Engineer: The target is a DUF2155 domain-containing protein.

Target sequence: MKRFALIAALLAATGATAQQKAQSGPGAMLRGLDKVSGQTVDVEMRNGQTLPVFGLDVALGDCRYPADNPTGDAFAYLTIWEKGRTDQLFDGWMIATSPALNALDHARYDVWVMRCITASGD

Starting binder sequence: PLSKESAKKILKEFLKIAMKYLLPLDDMIGAVKMLKEVTEEFMKEAEKSDNMDKLLKEFIKIFKKVKEKYGESDEIYNKIYNEFLEAIKENQ

Predicted complex (target, then binder):
């Protein structure tokens, strides 16, 4: 009986703490790098926009962030291709705190998410 | 067959498939934590391995172990696993 009560309490506690809410914001702050020049650019994007970043076109689909800690991470859905090409270089989620999980692979340019724009205007 | 680039390509395919199934609104943050751990364990194993077939077998074990640690359902695990295996076969 004690073991079953402890297991039930642990399961209830882990269940409650295992659900962490992510929330969609209206956009993202991205950073681009031209590895040849060493120049960087910060780009503010809204969901649904496609904007140029150096020799790339970057489309933002969504940016999600932890509701309890909006500056703690950012998850941006990006589609990226070189200007004048039809094949995509990248199509997926980038994670601000773990950019290596799904980084852009390009010899000259890099693009990554810095943070989401939040409802409070951040 | 021994390059870090080949190992990263396999991991990239897995992550693309896994994120498709795991990033619903309910527990996106937990899914990201799990995928970070899978990535770390895979890259540690890749540094020790010079045989892609052995690395792939170890990766499947790593994913299963980490999935059990984070309590993901067997249904979602099986979908990711089956699609990943098809993707590997098509790239051969």
């Amino acid at each position: 009986m004690k073991r079953f009560a402890l297991i039930a309490a642990l399961l209830a506690a882990t269940g409650a703490t295992a659900q962490q809410k992510a929330q969609s914001g209206p956009g993202a702050m991205l950073r681009g790098l031209d590895k040849v020049s060493g120049q960087t650019v910060d780009v503010e994007m809204r969901n649904g926009q496609t904007l140029p970043v150096f020799g790339l076109d970057v489309a933002l689909g969504d940016c999600r962030y932890p509701a309890d800690n909006p500056t703690g991470d950012a998850f941006a859905y990006l589609t990226i291709w070189e200007k004048g090409r039809t094949d995509q270089l990248f199509d997926g989620w980038m994670i601000a705190t773990s950019p290596a999980l799904n980084a852009l692979d390009h010899a000259r340019y890099d693009v990554w998410v810095m943070r989401c724009i939040t409802a409070s205007g951040d | 067959p021994l390059s870090k680039e080949s190992a990263k390509k396999i991991l990239k395919e897995f992550l693309k498939i896994a994120m498709k199934y795991l990033l619903p609104l309910d527990d996106m943050i937990g899914a990201v934590k799990m995928l970070k751990e899978v990535t770390e364990e895979f890259m540690k194993e890749a540094e020790k391995s010079d045989n892609m077939d052995k690395l792939l077998k170890e990766f499947i074990k790593i994913f299963k172990k980490v999935k059990e640690k984070y309590g993901e359902s067997d249904e979602i695990y099986n979908k990711i696993y089956n699609e990943f295996l098809e993707a590997i076969k098509e790239n051969q």

Analyst: All structures and binding effects here are predictions, not measurements.

Engineer: What does K12L+M28W do to the binder?

Analyst: It is computed to be unfavorable, so the starting design remains the parent. The binder's M28, on helix 2, rests against target A22, R64, F75 and W93, while K12, on helix 1, has no lasting contact. The variant cannot be placed reliably on the target. Tryptophan may be too bulky for the space methionine fills, but neither mutation is tested alone.

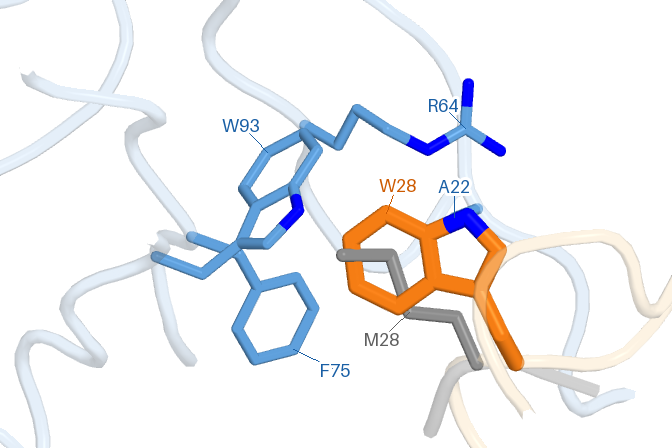
Binder mutation M28W, with the old side chain in gray, the new one in orange, and target A22, R64, F75 and W93 in blue. These views use one predicted model apiece and draw its polar contacts as dashes; the text goes by what most predictions agree on, which may be fewer bonds.

Engineer: How about M28E+K33R+L35P?

Analyst: That is predicted to destabilize the complex, and its binding geometry is uncertain. In the parent, K33 only grazes target Q20, and L35 grazes target L101. Glutamate at 28 would put a charge against aromatic rings, and proline at 35 could disrupt helix 2 because it cannot donate a backbone hydrogen bond. Either might account for the loss.

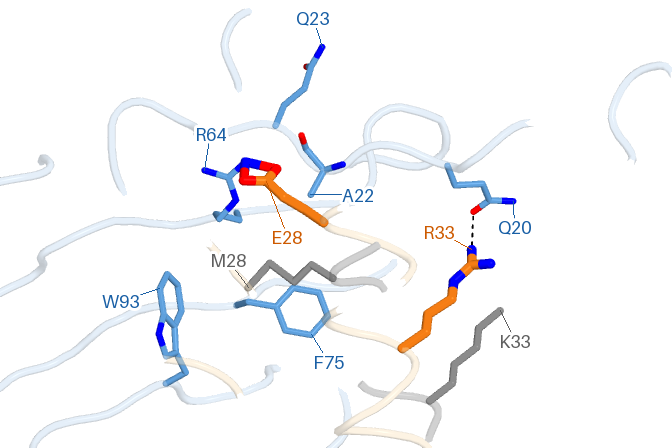
Binder mutations M28E+K33R with target Q20, A22, Q23, R64, F75 and W93.

Engineer: And L23E?

Analyst: It is predicted to be tolerated, with no gain, and is not kept. Like leucine, glutamate at this helix 1 position lies against target W93, and the binder's M19 now reaches that ring too. The nonpolar stem of glutamate may stand in for part of the leucine.

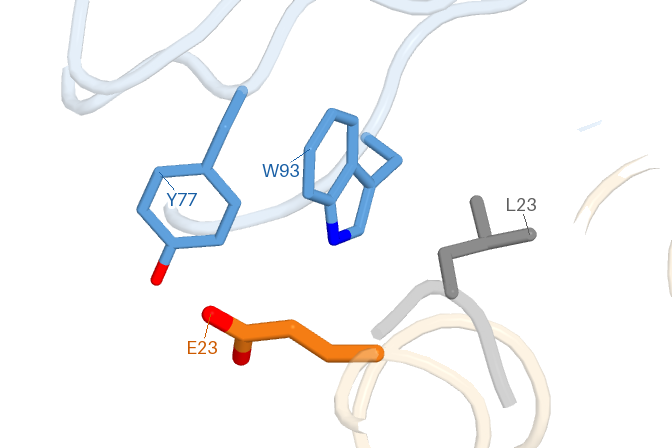
Binder mutation L23E with target Y77 and W93, the old binder overlaid on the new pose.

Engineer: What happens with I29Q?

Analyst: The predicted effect is neutral. The binder's I29, on helix 2, contacts target Q20, K21, P66 and F75. Glutamine keeps P66 and hydrogen-bonds to Q20 but gives up the other packing, and the binder's K36 loses its hydrogen bond to target T97. The new polar contact may offset those losses.

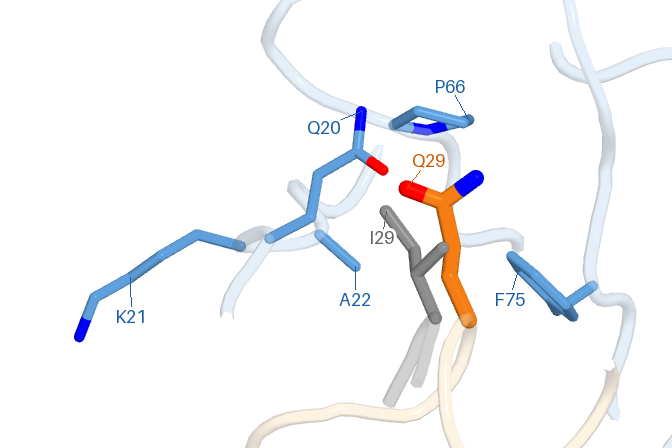
Binder mutation I29Q with target Q20, K21, A22, P66 and F75.

Engineer: What about L15F+K33N?

Analyst: It comes out level with the parent in the prediction. On helix 1, phenylalanine keeps leucine's contact with target L101 and extends to N102, and the binder shifts. Asparagine at 33 brushes target Q20, as lysine does. The ring's longer reach brings no net benefit in this pairing.

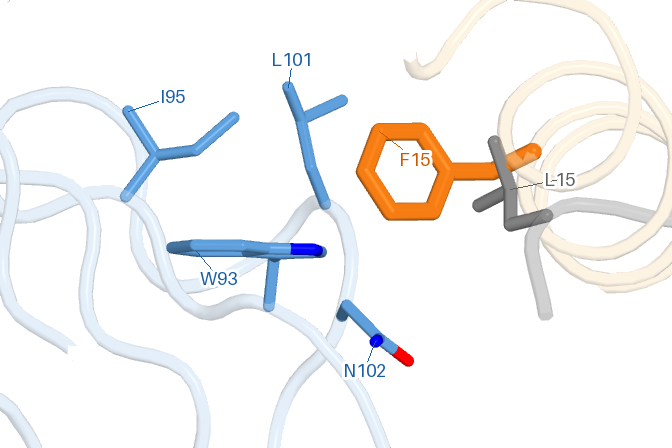
Binder mutation L15F with target W93, I95, L101 and N102.

Engineer: How does L25F+I29Q+K36R fare?

Analyst: It is computed to be neutral. The binder's loop residue 25 only skims target R64 with either side chain, and Q29 lies against target P66 and F75. Arginine at 36 loses lysine's hydrogen bonds to target T97 and S98, and the binder's T39 comes off target L101. This suggests that those hydrogen bonds are dispensable.

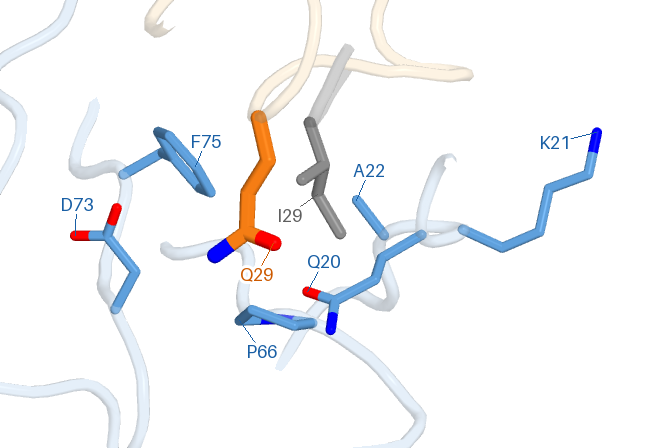
Binder mutation I29Q with target Q20, K21, A22, P66, D73 and F75.

Engineer: And M28Q+K33M?

Analyst: The predicted effect is negative. No dependable arrangement emerges, so the new contacts are unknown. Glutamine is close to methionine in size but polar, and may suit target F75 and W93 poorly. That seems a likelier cause than losing K33's faint contact with target Q20, though the mutations are not separated.

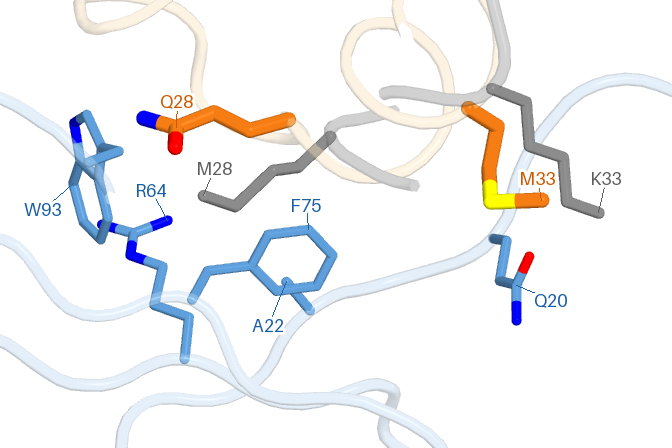
Binder mutations M28Q+K33M with target Q20, A22, R64, F75 and W93.

Engineer: What does M28E+K33L give?

Analyst: It is predicted to be damaging, again without a trustworthy placement. Glutamate might seem a natural partner for target R64, but burying it beside F75 and W93 would strip water from its charge. Every variant that has fallen behind so far alters binder position 28, which points to that site without isolating it.

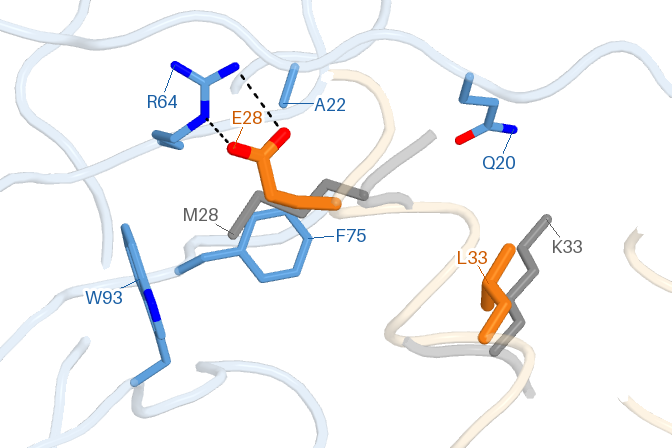
Binder mutations M28E+K33L with target Q20, A22, R64, F75 and W93.

Engineer: How about D27A+I29V?

Analyst: The pair is predicted to be tolerated, and the parent stays. The binder's loop residue D27 only brushes target Q19 and Q20, and alanine retains a light touch on Q20. Valine at 29 holds target Q20, P66 and F75 while trading K21 for A22, so the smaller branched side chain appears to do much the same job.

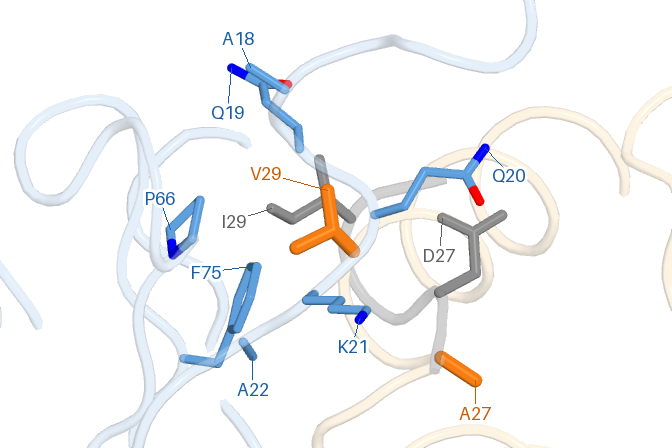
Binder mutations D27A+I29V with target A18, Q19, Q20, K21, A22, P66 and F75.

Engineer: And I29R+L35P?

Analyst: It comes out behind in the prediction, with a geometry too uncertain to read contacts from. Arginine replaces a compact hydrophobic group beside target P66 and F75 with a long, charged one. Proline again risks distorting helix 2 near target L101. Both variants containing L35P fall behind, but each has other plausible causes.

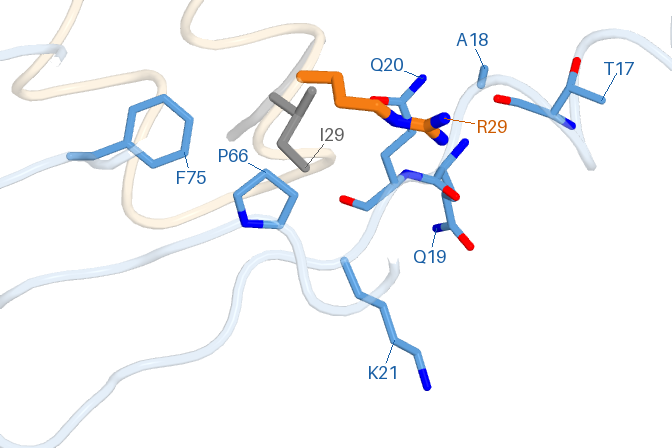
Binder mutation I29R with target T17, A18, Q19, Q20, K21, P66 and F75, the variant overlaid on the parent's pose.

Engineer: What happens with L23M?

Analyst: It is computed to be favorable and becomes the parent. Leucine contacts only target W93, whereas methionine also reaches F75 and I95. As the sole mutation, it earns the credit. Its longer, flexible, nonpolar chain probably covers this hydrophobic strand surface better than leucine or glutamate does.

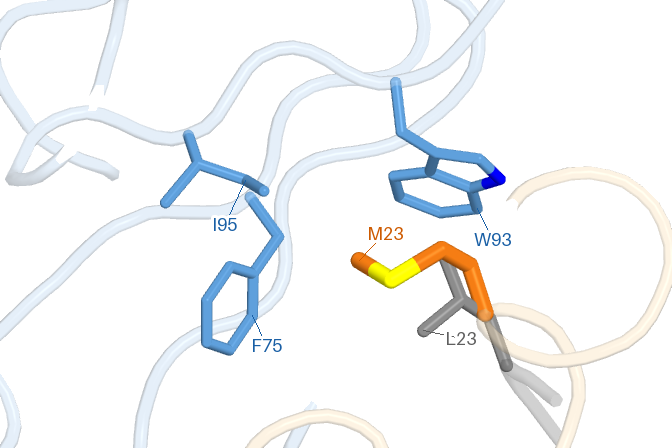
Binder mutation L23M with target F75, W93 and I95.

Engineer: On that parent, what does M19L+M28A do?

Analyst: It is predicted to stabilize the complex greatly, and both mutations are carried forward. On helix 1, M19 contacts target I95, L101 and N102, while leucine settles on W93 and I95. Alanine at 28 gives up methionine's packing and only grazes target Q20 and A22. The binder shifts: its M23 meets target R64, its L25 backbone hydrogen-bonds to R64, and its D26 forms a backbone-to-backbone hydrogen bond with target A22. Its V32 loses target I95.

Alanine may let the binder's loop draw close enough for those bonds, which the larger tryptophan, glutamate and glutamine would presumably hinder. That is an inference, and M19L could share the credit.

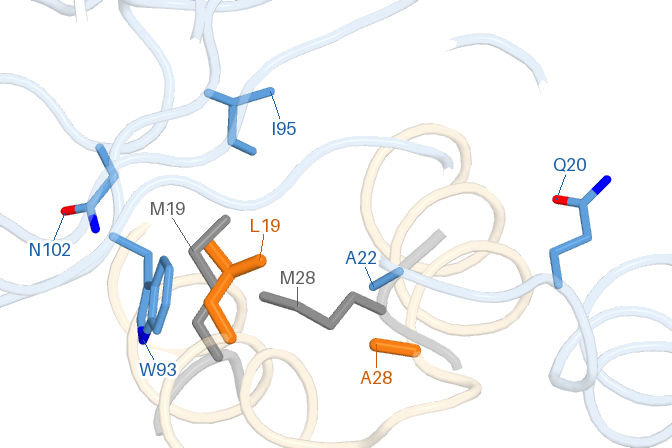
Binder mutations M19L+M28A with target Q20, A22, W93, I95 and N102, the old binder overlaid on the new pose.

Engineer: What about L15N+D27N+T39S?

Analyst: It comes out ahead in the prediction and is the new parent. Asparagine at 15 keeps leucine's contact with target L101 and adds a hydrogen bond to its backbone. Residue 27 lies against target Q19 before and after, and serine at 39 skims L101, where the parent's threonine has no stable contact.

The binder shifts again, bringing its L19 onto target N102, M23 onto I95 and A28 onto F75. Its M23 stops packing against target R64, and backbone hydrogen bonds from its I29 and G30 to target Q20 and T17 disappear. The N15 bond is a plausible contributor, but no mutation is isolated.

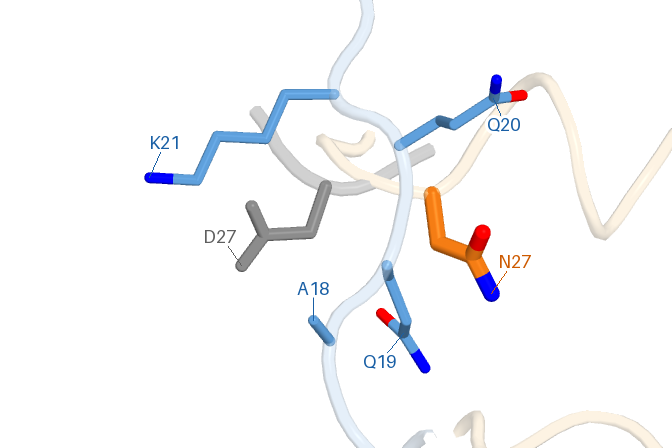
Binder mutation D27N with target A18, Q19, Q20 and K21.

Engineer: How does S6E+I29V compare?

Analyst: The predicted effect is neutral, so neither is kept. Position 6, on helix 1, makes no persistent target contact with either side chain. Valine at 29 loses target K21 but preserves Q20, P66 and F75, which seems sufficient.

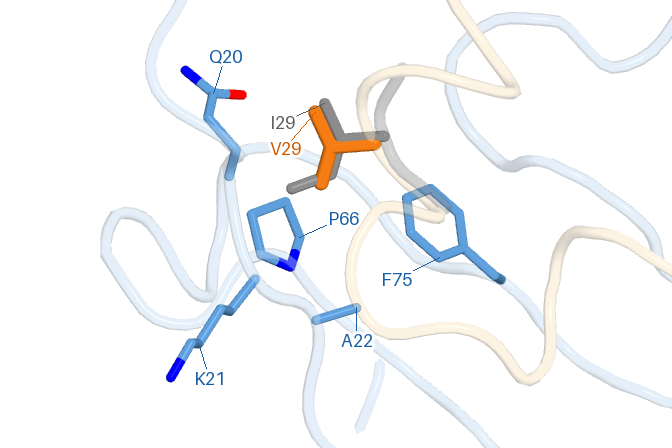
Binder mutation I29V with target Q20, K21, A22, P66 and F75.

Engineer: And I29V alone?

Analyst: It is predicted to be tolerated, without improving on the parent. Valine again drops only target K21, suggesting that isoleucine's extra carbon adds little here.

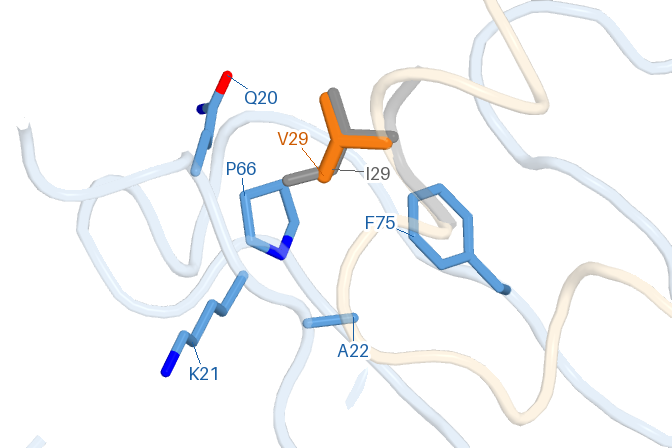
The single binder mutation I29V with target Q20, K21, A22, P66 and F75.

Engineer: And S6E alone?

Analyst: It is computed to be neutral, and the parent is unchanged. Neither serine nor glutamate engages the target steadily. Together with I29V alone, this argues against a gain and a loss cancelling in the pair.

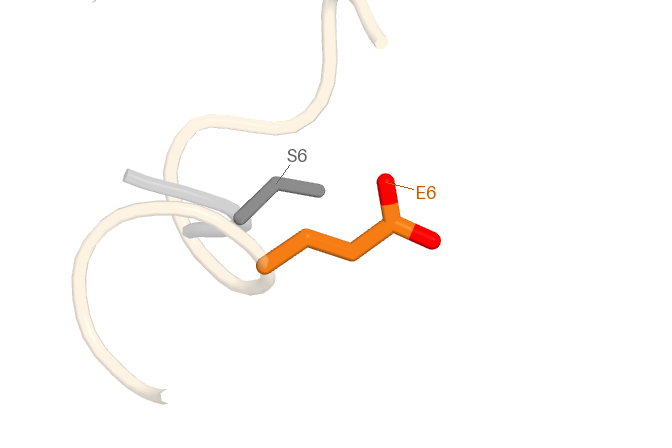
Binder mutation S6E, with no target residue near enough to be drawn.

Engineer: Which design is best overall?

Analyst: The one carrying L15N+M19L+L23M+D27N+M28A+T39S. It comes out far ahead of the start in the prediction, and its interface is modelled with confidence.

Final binder sequence: PLSKESAKKILKEFNKIALKYLMPLDNAIGAVKMLKEVSEEFMKEAEKSDNMDKLLKEFIKIFKKVKEKYGESDEIYNKIYNEFLEAIKENQ

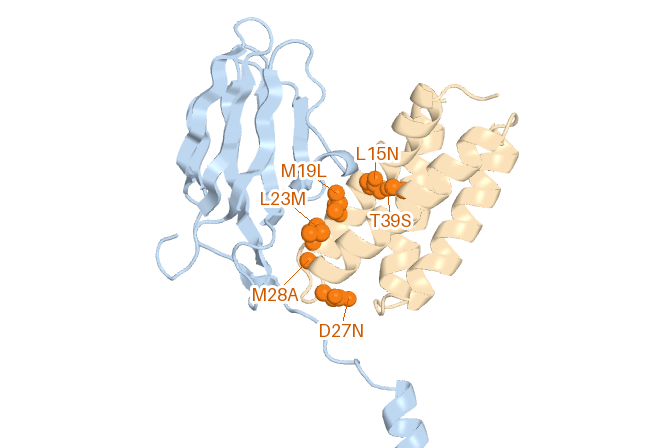
The whole final complex, with the target in pale blue, the binder in pale orange and the side chains that differ from the start as orange spheres.

Engineer: So what does this target want from a binder?

Analyst: The predictions favor nonpolar cover over target F75, W93 and I95, supplied by the binder's L19, M23 and V32, with the clearest evidence for methionine at 23. They favor a small residue at 28, at least alongside leucine at 19. In that arrangement, the backbone of binder residues 23 to 25 hydrogen-bonds to target R64, and that of D26 pairs with target A22.

Around target L101, the preferred design combines packing from the binder's L35 and K36 with hydrogen bonds from its N15 and K12 to the backbone of target L101 and A103, respectively. Binder position 29, beside target P66, accepts isoleucine, valine or glutamine, and position 6 appears to matter little.

The predictions argue against tryptophan, glutamate or glutamine at 28, proline at 35 within helix 2, and possibly arginine at 29, though each of these appears only alongside other mutations.